# Nanobody substitutions against a Streptomyces family 113 glycoside hydrolase

The target is a glycoside hydrolase of family 113 from Streptomyces.

Target sequence: MDVIGIDAYWPLSEAPTRDTARLRRAWQPIRQELAAFARAQDRRVLFTEAGYVSQRGATTAPYSWTVSREPAPDEQAAAYRALLDSFTGRDWWAGVCWWMWDDWPDSGETPARLAYTPHGKPAEAVLREKWGAAQGTR

Starting nanobody, numbered sequentially rather than by an antibody scheme: QVQLQESGGGLVQPGGSLRLSCAASGSIYTINDMGWYRQAPGKQREPVAISFFPGMSSYAEPVKGRFTISRDNAQNKVYLQMNSLKPEDTAVYYCWLRLLVGGRESWGQGTQVTVSS

The predicted pose of the binder on its target:
């Protein structure tokens, strides 16, 4: 397998937002730079981790488990959709491994409704809509 | 390995300005985070400003509105424009780089900034 793995937790906004079109626009410069990088390395890029907590402000600090403690599953879903809209189908992009299929046991302050898991949240529906085979295209 | 070289430090009066520069060289992928940390005497090193790939920035609260980070990705340089300097900004300022592939951090040797009347 000839891919480069990157953890994809870049901020997409300076303020909380669930506007998918705005988030897609924020991805444009990132995608352009990653495409150039993939071409220069003659390799594909795999997002080895990416994810968004279901909290208000997840798009401003996606690497944070505890950005606001205010539920925002629609912000999470918009972030999932914007990423998949931006990268799906590009021949240099090998896919994404979404962070979090289990809760963090030692992070008892972060209940499932506020965590990275998309299970039982609008983001899960986005994944079903967008991803049938995409995670297998490495 | 990656080497980082800072410049632009010095002595300045309160309310003055300085511009720090840092050049990265060595084994660098073109995608990386760069930024500035500082360490005052007797304190721990703390983040000041970070330029996340490809251009989103984060600032420590004491410097918001006064400091501006910018970068030249083609030349692997990062800059810190420091305005309205206060005595509390006196510290050694370290250039910092994190490679997105592999996550390895690199640090410069530091440049002294002294704000004093």
């Amino acid at each position: 397998m000839d891919v480069i793995g990157i953890d994809a937790y870049w901020p997409l906004s300076e303020a909380p937002t669930r506007d998918t079109a705005r988030l897609r626009r924020a991805w444009q410069p990132i995608r352009q730079e990653l495409a150039a990088f993939a071409r220069a390395q003659d390799r594909r890029v795999l997002f080895t981790e990416a994810g968004y907590v279901s909290q208000r402000g997840a798009t401003t600090a996606p690497y944070s488990w505890t950005v606001s403690r205010e539920p925002a599953p629609d912000e999470q879903a918009a972030a999932y959709r914007a990423l998949l809209d931006s990268f799906t189908g590009r021949d240099w992009w090998a896919g994404v491994c979404w962070w979090m299929w289990d809760d963090w046991p030692d992070s008892g302050e972060t209940p499932a409704r506020l965590a990275y898991t998309p299970h039982g949240k609008p983001a899960e529906a986005v994944l079903r809509e967008k991803w049938g085979a995409a995670q297998g295209t490495r | 390995q990656v080497q980082l070289q800072e410049s632009g430090g010095g002595l300045v009066q309160p309310g003055g300005s300085l511009r720090l520069s840092c050049a990265a060289s060595g084994s660098i992928y073109t995608i990386n985070d760069m930024g500035w940390y500082r360490q005052a005497p007797g304190k721990q090193r703390e983040p000041v400003a970070i330029s996340f790939f490809p251009g989103m920035s984060s600032y420590a609260e004491p410097v918001k509105g006064r400091f501006t980070i910018s970068r030249d990705n083609a030349q692997n340089k990062v800059y810190l424009q420091m305005n309205s300097l206060k005595p509390e900004d006196t510290a050694v300022y370290y250039c910092w780089l994190r490679l997105l592939v592999g996550g390895r951090e690199s640090w410069g040797q530091g440049t002294q900034v002294t704000v004093s009347s």

All structures and effects on binding are a prediction model's estimates, presumably reasonable but not measured.

## 1. Y29I and P54G

With Y29I in CDR1 and P54G in CDR2, the modelled interaction gets much stronger, and this variant becomes the working design. Binder Tyr29 lies against target Phe37 and Gln41, whereas Ile29 has no steady contact. Pro54 rests on target Ile30, while Gly54 only grazes Pro29, Ile30 and Glu33. Added contact does not explain the gain; glycine may let CDR2 settle more easily beside this helix, although neither substitution is tested alone.

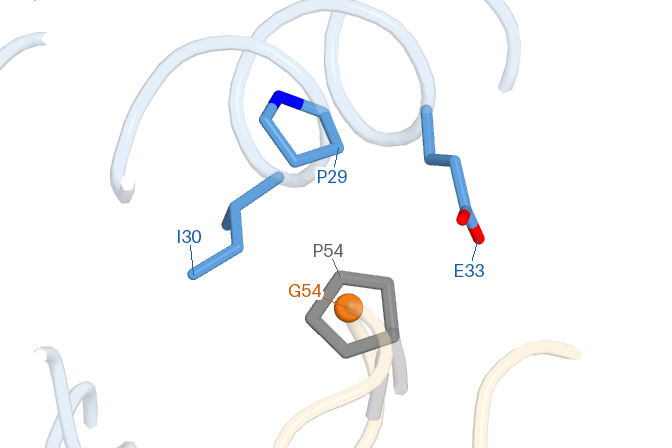
P54G is shown with the old side chain in gray, the new residue in orange, and target Pro29, Ile30 and Glu33 in blue. The close-ups each come from a single predicted structure, whose polar contacts are dashed; the text goes by what most predictions agree on, which may be fewer bonds.

## 2. I31L and G54P

Computed binding goes down when I31L is paired with the reversion G54P, so neither is kept. Binder Leu31 meets target Phe37 as isoleucine does, and Pro54 sits more closely against target Pro29 and Ile30 than glycine. Binder Phe53, however, loses target Ile30. The rigid proline may shift its neighbor, but the leucine could also contribute.

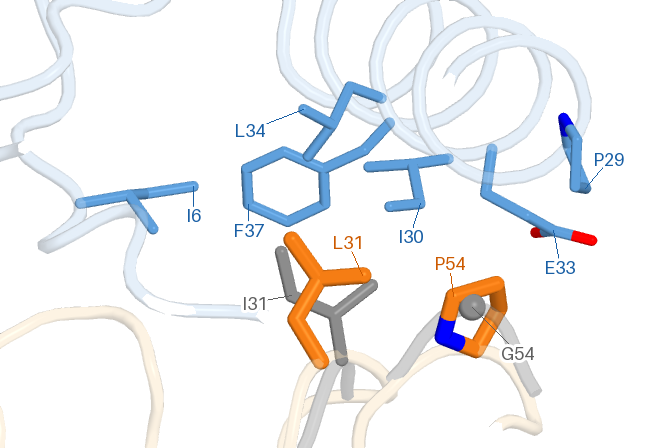
I31L and G54P are shown with target Ile6, Pro29, Ile30, Glu33, Leu34 and Phe37.

## 3. T30S and V101W

T30S in CDR1 and V101W in CDR3 strengthen the modelled interaction, and both enter the working design. Binder residue 30 only brushes target Phe37 in either form. Trp101 keeps valine's contacts with target Ile4 and Phe37 and extends to Gln41 and Arg43, while binder Ile29 now reaches Phe37. The broad indole ring plausibly helps by covering more surface, though its effect is not isolated.

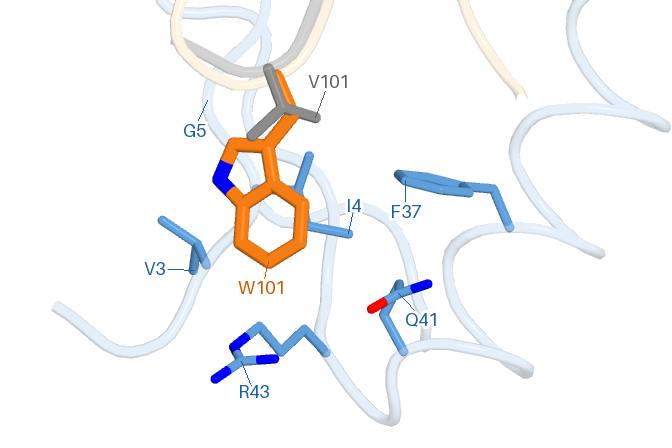
V101W is shown among target Val3, Ile4, Gly5, Phe37, Gln41 and Arg43.

## 4. D33A and F52M

Combining D33A with F52M sends computed binding sharply down, and the variant is dropped. In the working design, binder Phe52 lies against target Trp10, Pro11 and Tyr63, and binder Asp33 skims Trp10. The variant cannot be placed reliably on the target, so its contacts are unknown. Flexible methionine may be a poor replacement for a flat ring among these cyclic side chains.

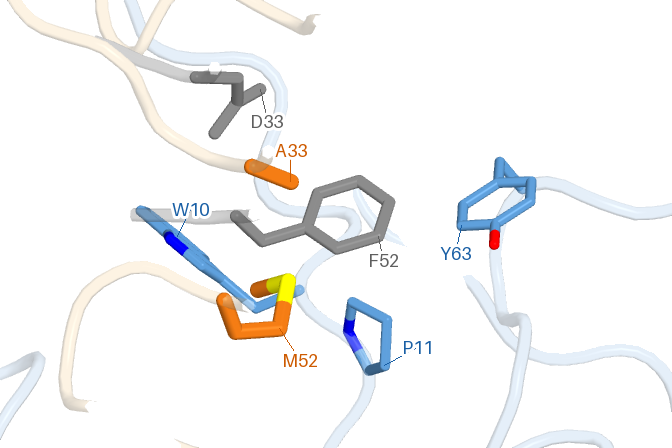
F52M and D33A appear beside target Trp10, Pro11 and Tyr63.

## 5. F53V and W101I

The modelled interaction gets weaker with F53V and W101I, leaving the working design unchanged. Binder Val53 retains target Ile30 and Glu33 but gives up Trp10 and Leu34, and Ile101 no longer reaches Gln41 or Arg43. Binder Phe52 also loses target Tyr63, and Met56 loses Ser13 and Glu14. A new hydrogen bond from the Gly54 backbone to target Glu33 apparently cannot offset the reduced packing.

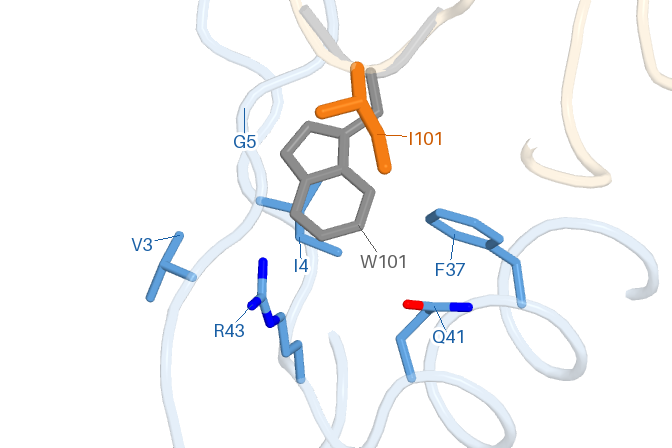
W101I is shown with target Val3, Ile4, Gly5, Phe37, Gln41 and Arg43.

## 6. I31T and F53W

I31T with F53W makes the modelled interaction far weaker, and both are discarded. No dependable arrangement of the complex emerges. Threonine brings a hydroxyl to where binder Ile31 meets target Phe37, and tryptophan may be too large for the space Phe53 occupies among target Trp10, Ile30, Glu33 and Leu34. Either could account for the loss.

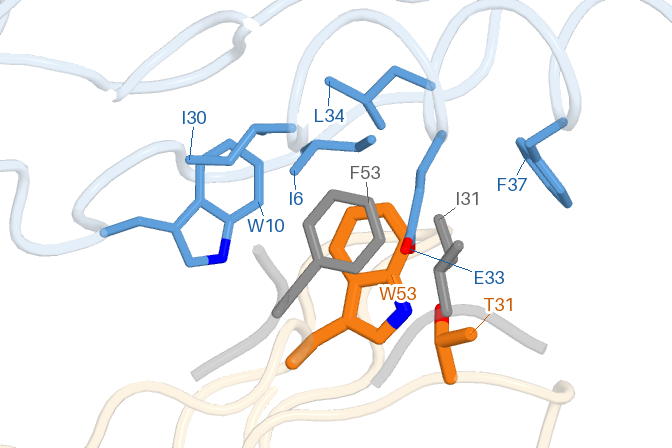
F53W and I31T are drawn with target Ile6, Trp10, Ile30, Glu33, Leu34 and Phe37.

## 7. I31L and G54H

For I31L together with G54H, computed binding falls steeply, so the working design stands. Binder Leu31 adds target Glu33 to its Phe37 contact, and His54 meets target Trp10 and Ile30 while hydrogen bonding to the Pro11 backbone. Elsewhere, binder Ile29, Phe53 and Trp101 lose target Phe37, Leu34 and Arg43, respectively. The local gains may come at the cost of displacing the wider interface.

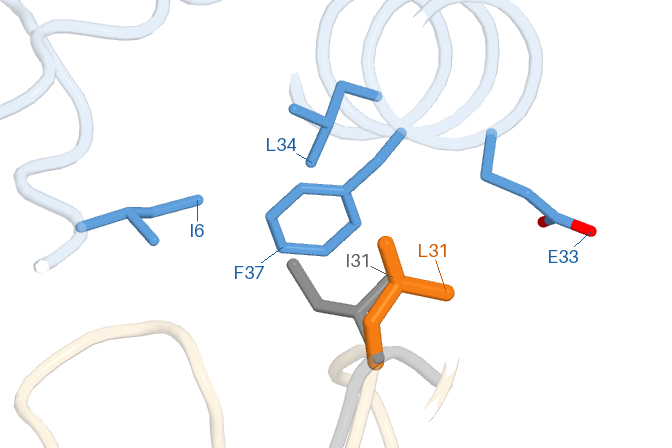
I31L is shown next to target Ile6, Glu33, Leu34 and Phe37.

## 8. F53K and G54V

The variant carrying F53K and G54V has a much weaker modelled interaction and is not retained. Its position on the target is uncertain. Lysine would bring a charge into the largely nonpolar site of binder Phe53, a cost that nearby target Glu33 may not repay. Valine could also restrict the loop where glycine leaves it free.

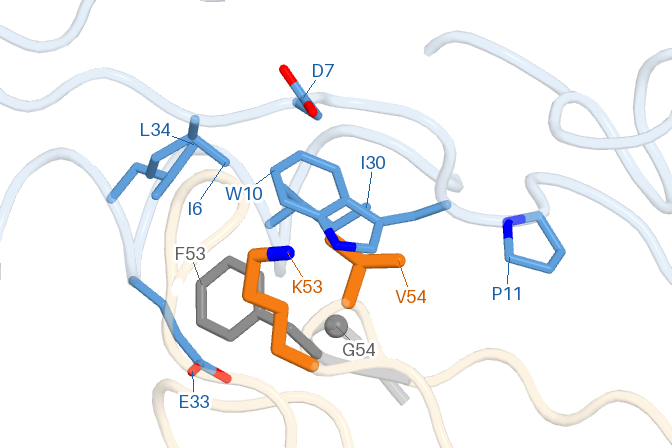
F53K and G54V, laid onto the earlier design's pose, are shown with target residues including Trp10, Ile30, Glu33 and Leu34.

## 9. I31G and D33V

Computed binding drops greatly with I31G and D33V, and neither is carried forward. The prediction yields no trustworthy complex. Glycine removes the binder side chain that meets target Phe37, while valine replaces an aspartate that only lightly contacts target Trp10. Lost packing and an altered CDR1 shape are both possible causes.

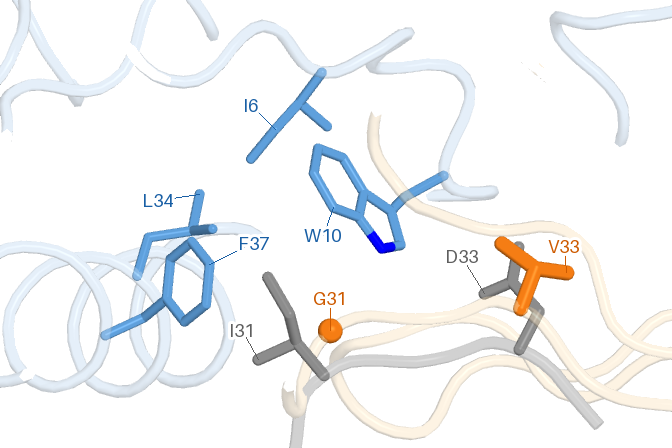
I31G and D33V appear with target Ile6, Trp10, Leu34 and Phe37.

## 10. F53Y and G54K

F53Y and G54K weaken the modelled interaction severely and are set aside. Again, the binder has no reliable placement. The tyrosine hydroxyl may be hard to accommodate near target Trp10 and Leu34, or the long lysine may crowd target Pro29 and Ile30, which binder Gly54 just skirts.

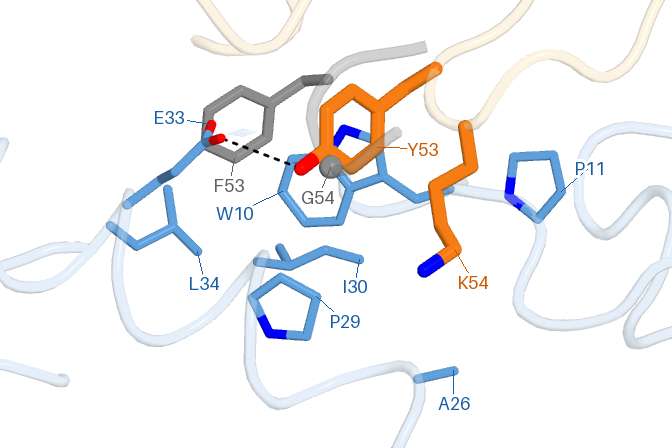
F53Y and G54K are shown with target residues including Trp10, Pro29, Ile30, Glu33 and Leu34.

## 11. I31V and G102Y

Introducing I31V and G102Y lowers computed binding by a wide margin, and the working design is retained. Binder Val31 keeps target Phe37 and adds Leu34. Gly102 grazes target Gly5, but Tyr102 finds no steady partner. Binder Phe52, Met56 and Trp101 lose target Trp10, Glu14 and Gln41, respectively, suggesting that the pair changes how the loops sit.

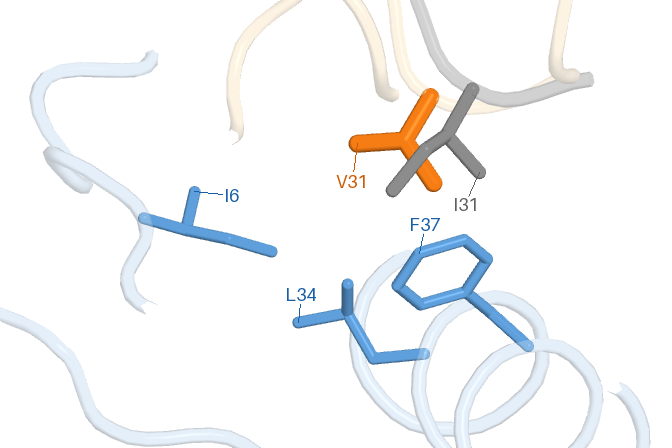
I31V is drawn beside target Ile6, Leu34 and Phe37.

## 12. I29T and L100I

With I29T and L100I, the modelled interaction gets much weaker, so the variant is rejected. Binder Thr29 still meets target Phe37, and Ile100 adds target Ile6 to leucine's contact with Trp10. Binder Met56 loses target Glu14, and Trp101 loses Gln41. These modest changes do not explain so large a decline, although threonine's polarity may suit Phe37 poorly.

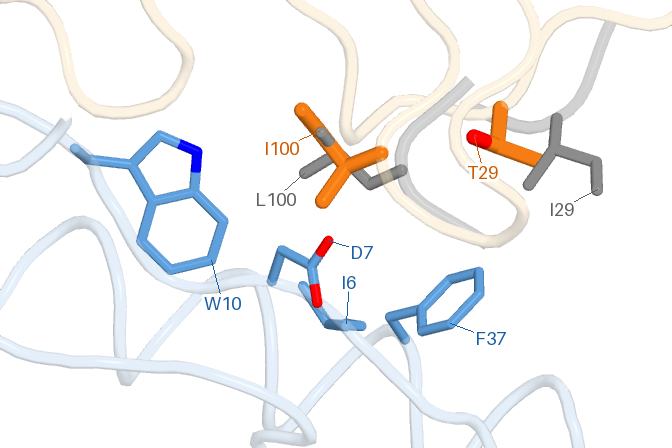
L100I and I29T are shown with target Ile6, Asp7, Trp10 and Phe37.

## 13. I29Y and F53L

Computed binding goes up with the reversion I29Y and the substitution F53L, and this variant becomes the working design. Binder Tyr29 contacts target Phe37, as isoleucine does. Leu53 keeps target Trp10, Glu33 and Leu34 but releases Ile30, and binder Met56 loses target Glu14. The gain may reflect a better fit of leucine or aromatic pairing with Phe37. Tyrosine's return also hints that P54G mattered more than Y29I in variant 1.

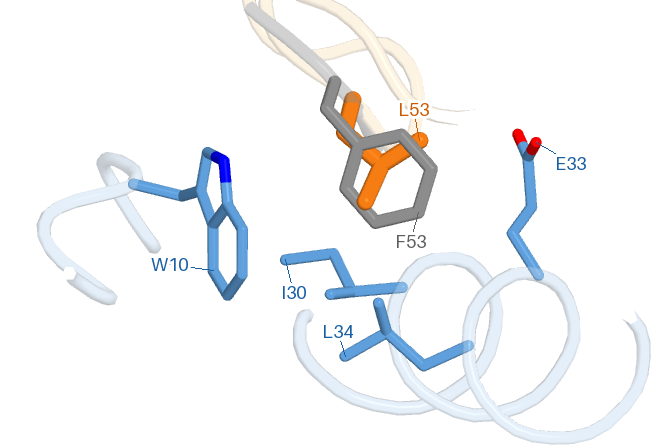
F53L appears among target Trp10, Ile30, Glu33 and Leu34.

## 14. Y29M and D33L

Y29M plus D33L leaves the modelled interaction far weaker, and neither is adopted. Binder Met29 stays against target Phe37, and Leu33, like aspartate, only skims Trp10. Binder Leu53 trades target Glu33 for Ile30 and Met56 regains Glu14, but Ile31 loses Leu34 and Leu100 loses Trp10. Every variant replacing binder Asp33 fares much worse, suggesting a role in supporting the loops, though each carries another substitution.

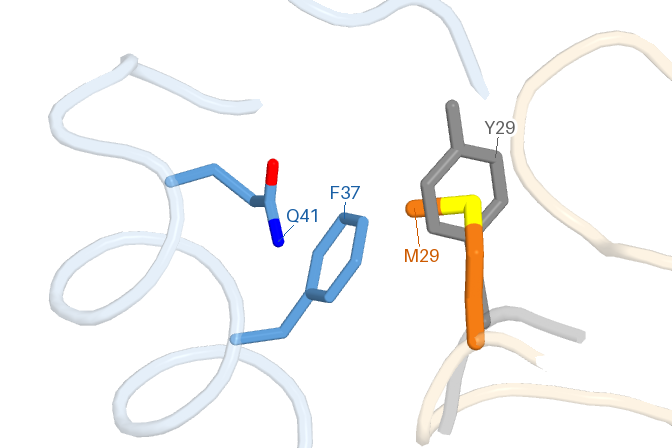
Y29M is shown near target Phe37 and Gln41.

## 15. I31R and G54Q

A large fall in computed binding follows I31R and G54Q, and the working design stays as it is. The variant's contacts cannot be assigned with confidence. Binder Ile31 now sits among target Ile6, Leu34 and Phe37, a hydrophobic patch probably ill suited to a long, charged arginine. Glutamine also adds bulk at binder position 54, close to the target helix.

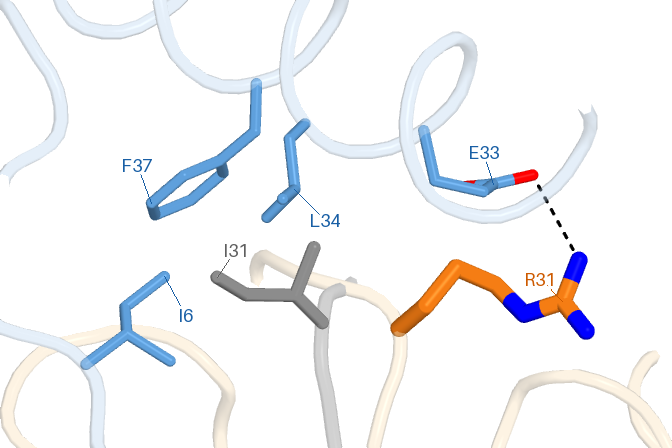
I31R is drawn with target Ile6, Glu33, Leu34 and Phe37.

## 16. R98I and L100Y

R98I and L100Y in CDR3 make the modelled interaction weaker and are not kept. Binder residue 98 has no steady target contact in either form. Tyr100 preserves leucine's contact with target Trp10, hydrogen bonds to it and also reaches Ile6. These additions do not explain the decline; the ring may fit awkwardly, or Arg98 may help organize the loop.

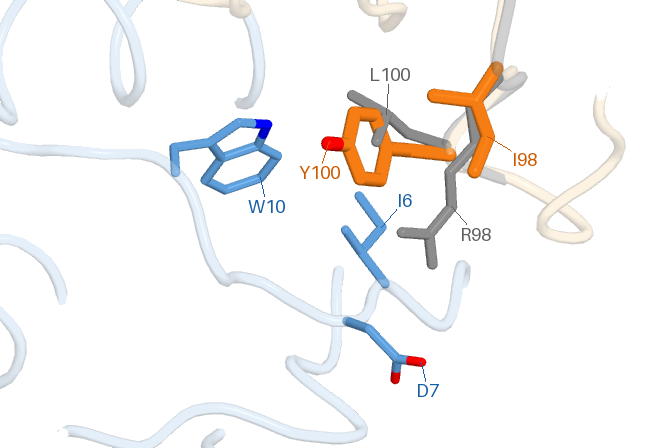
L100Y and R98I are shown with target Ile6, Asp7 and Trp10.

## The final design and what the predictions favor

Variant 13 is the best design overall, with a modelled interaction much stronger than that of the starting nanobody and a confidently predicted interface. It carries T30S, F53L, P54G and V101W.

Final sequence: QVQLQESGGGLVQPGGSLRLSCAASGSIYSINDMGWYRQAPGKQREPVAISFLGGMSSYAEPVKGRFTISRDNAQNKVYLQMNSLKPEDTAVYYCWLRLLWGGRESWGQGTQVTVSS

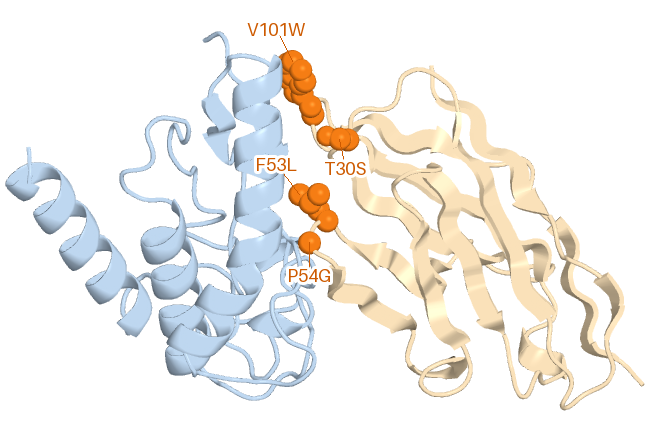
The whole final complex shows the target in pale blue, the binder in pale orange, and side chains that differ from the start as orange spheres.

The predictions favor a mostly hydrophobic surface built around target Phe37 and Trp10, though paired substitutions leave individual preferences tentative. At Phe37, they favor binder Tyr29, a branched nonpolar Ile31 that also meets Ile6 and Leu34, and a broad aromatic Trp101 that extends to Ile4, Gln41 and Arg43. At Trp10, they favor an aromatic Phe52, an aliphatic Leu100, and leucine or phenylalanine at binder position 53. Binder Met56 covers target Pro11 and Ser13, and binder Ser58 hydrogen bonds to target Tyr63.

The predictions also favor keeping binder Gly54, Asp33 and Gly102, despite their faint contacts. They disfavor polar or charged residues at positions 31 and 53, added bulk at 54, and new local contacts that come at the expense of packing elsewhere.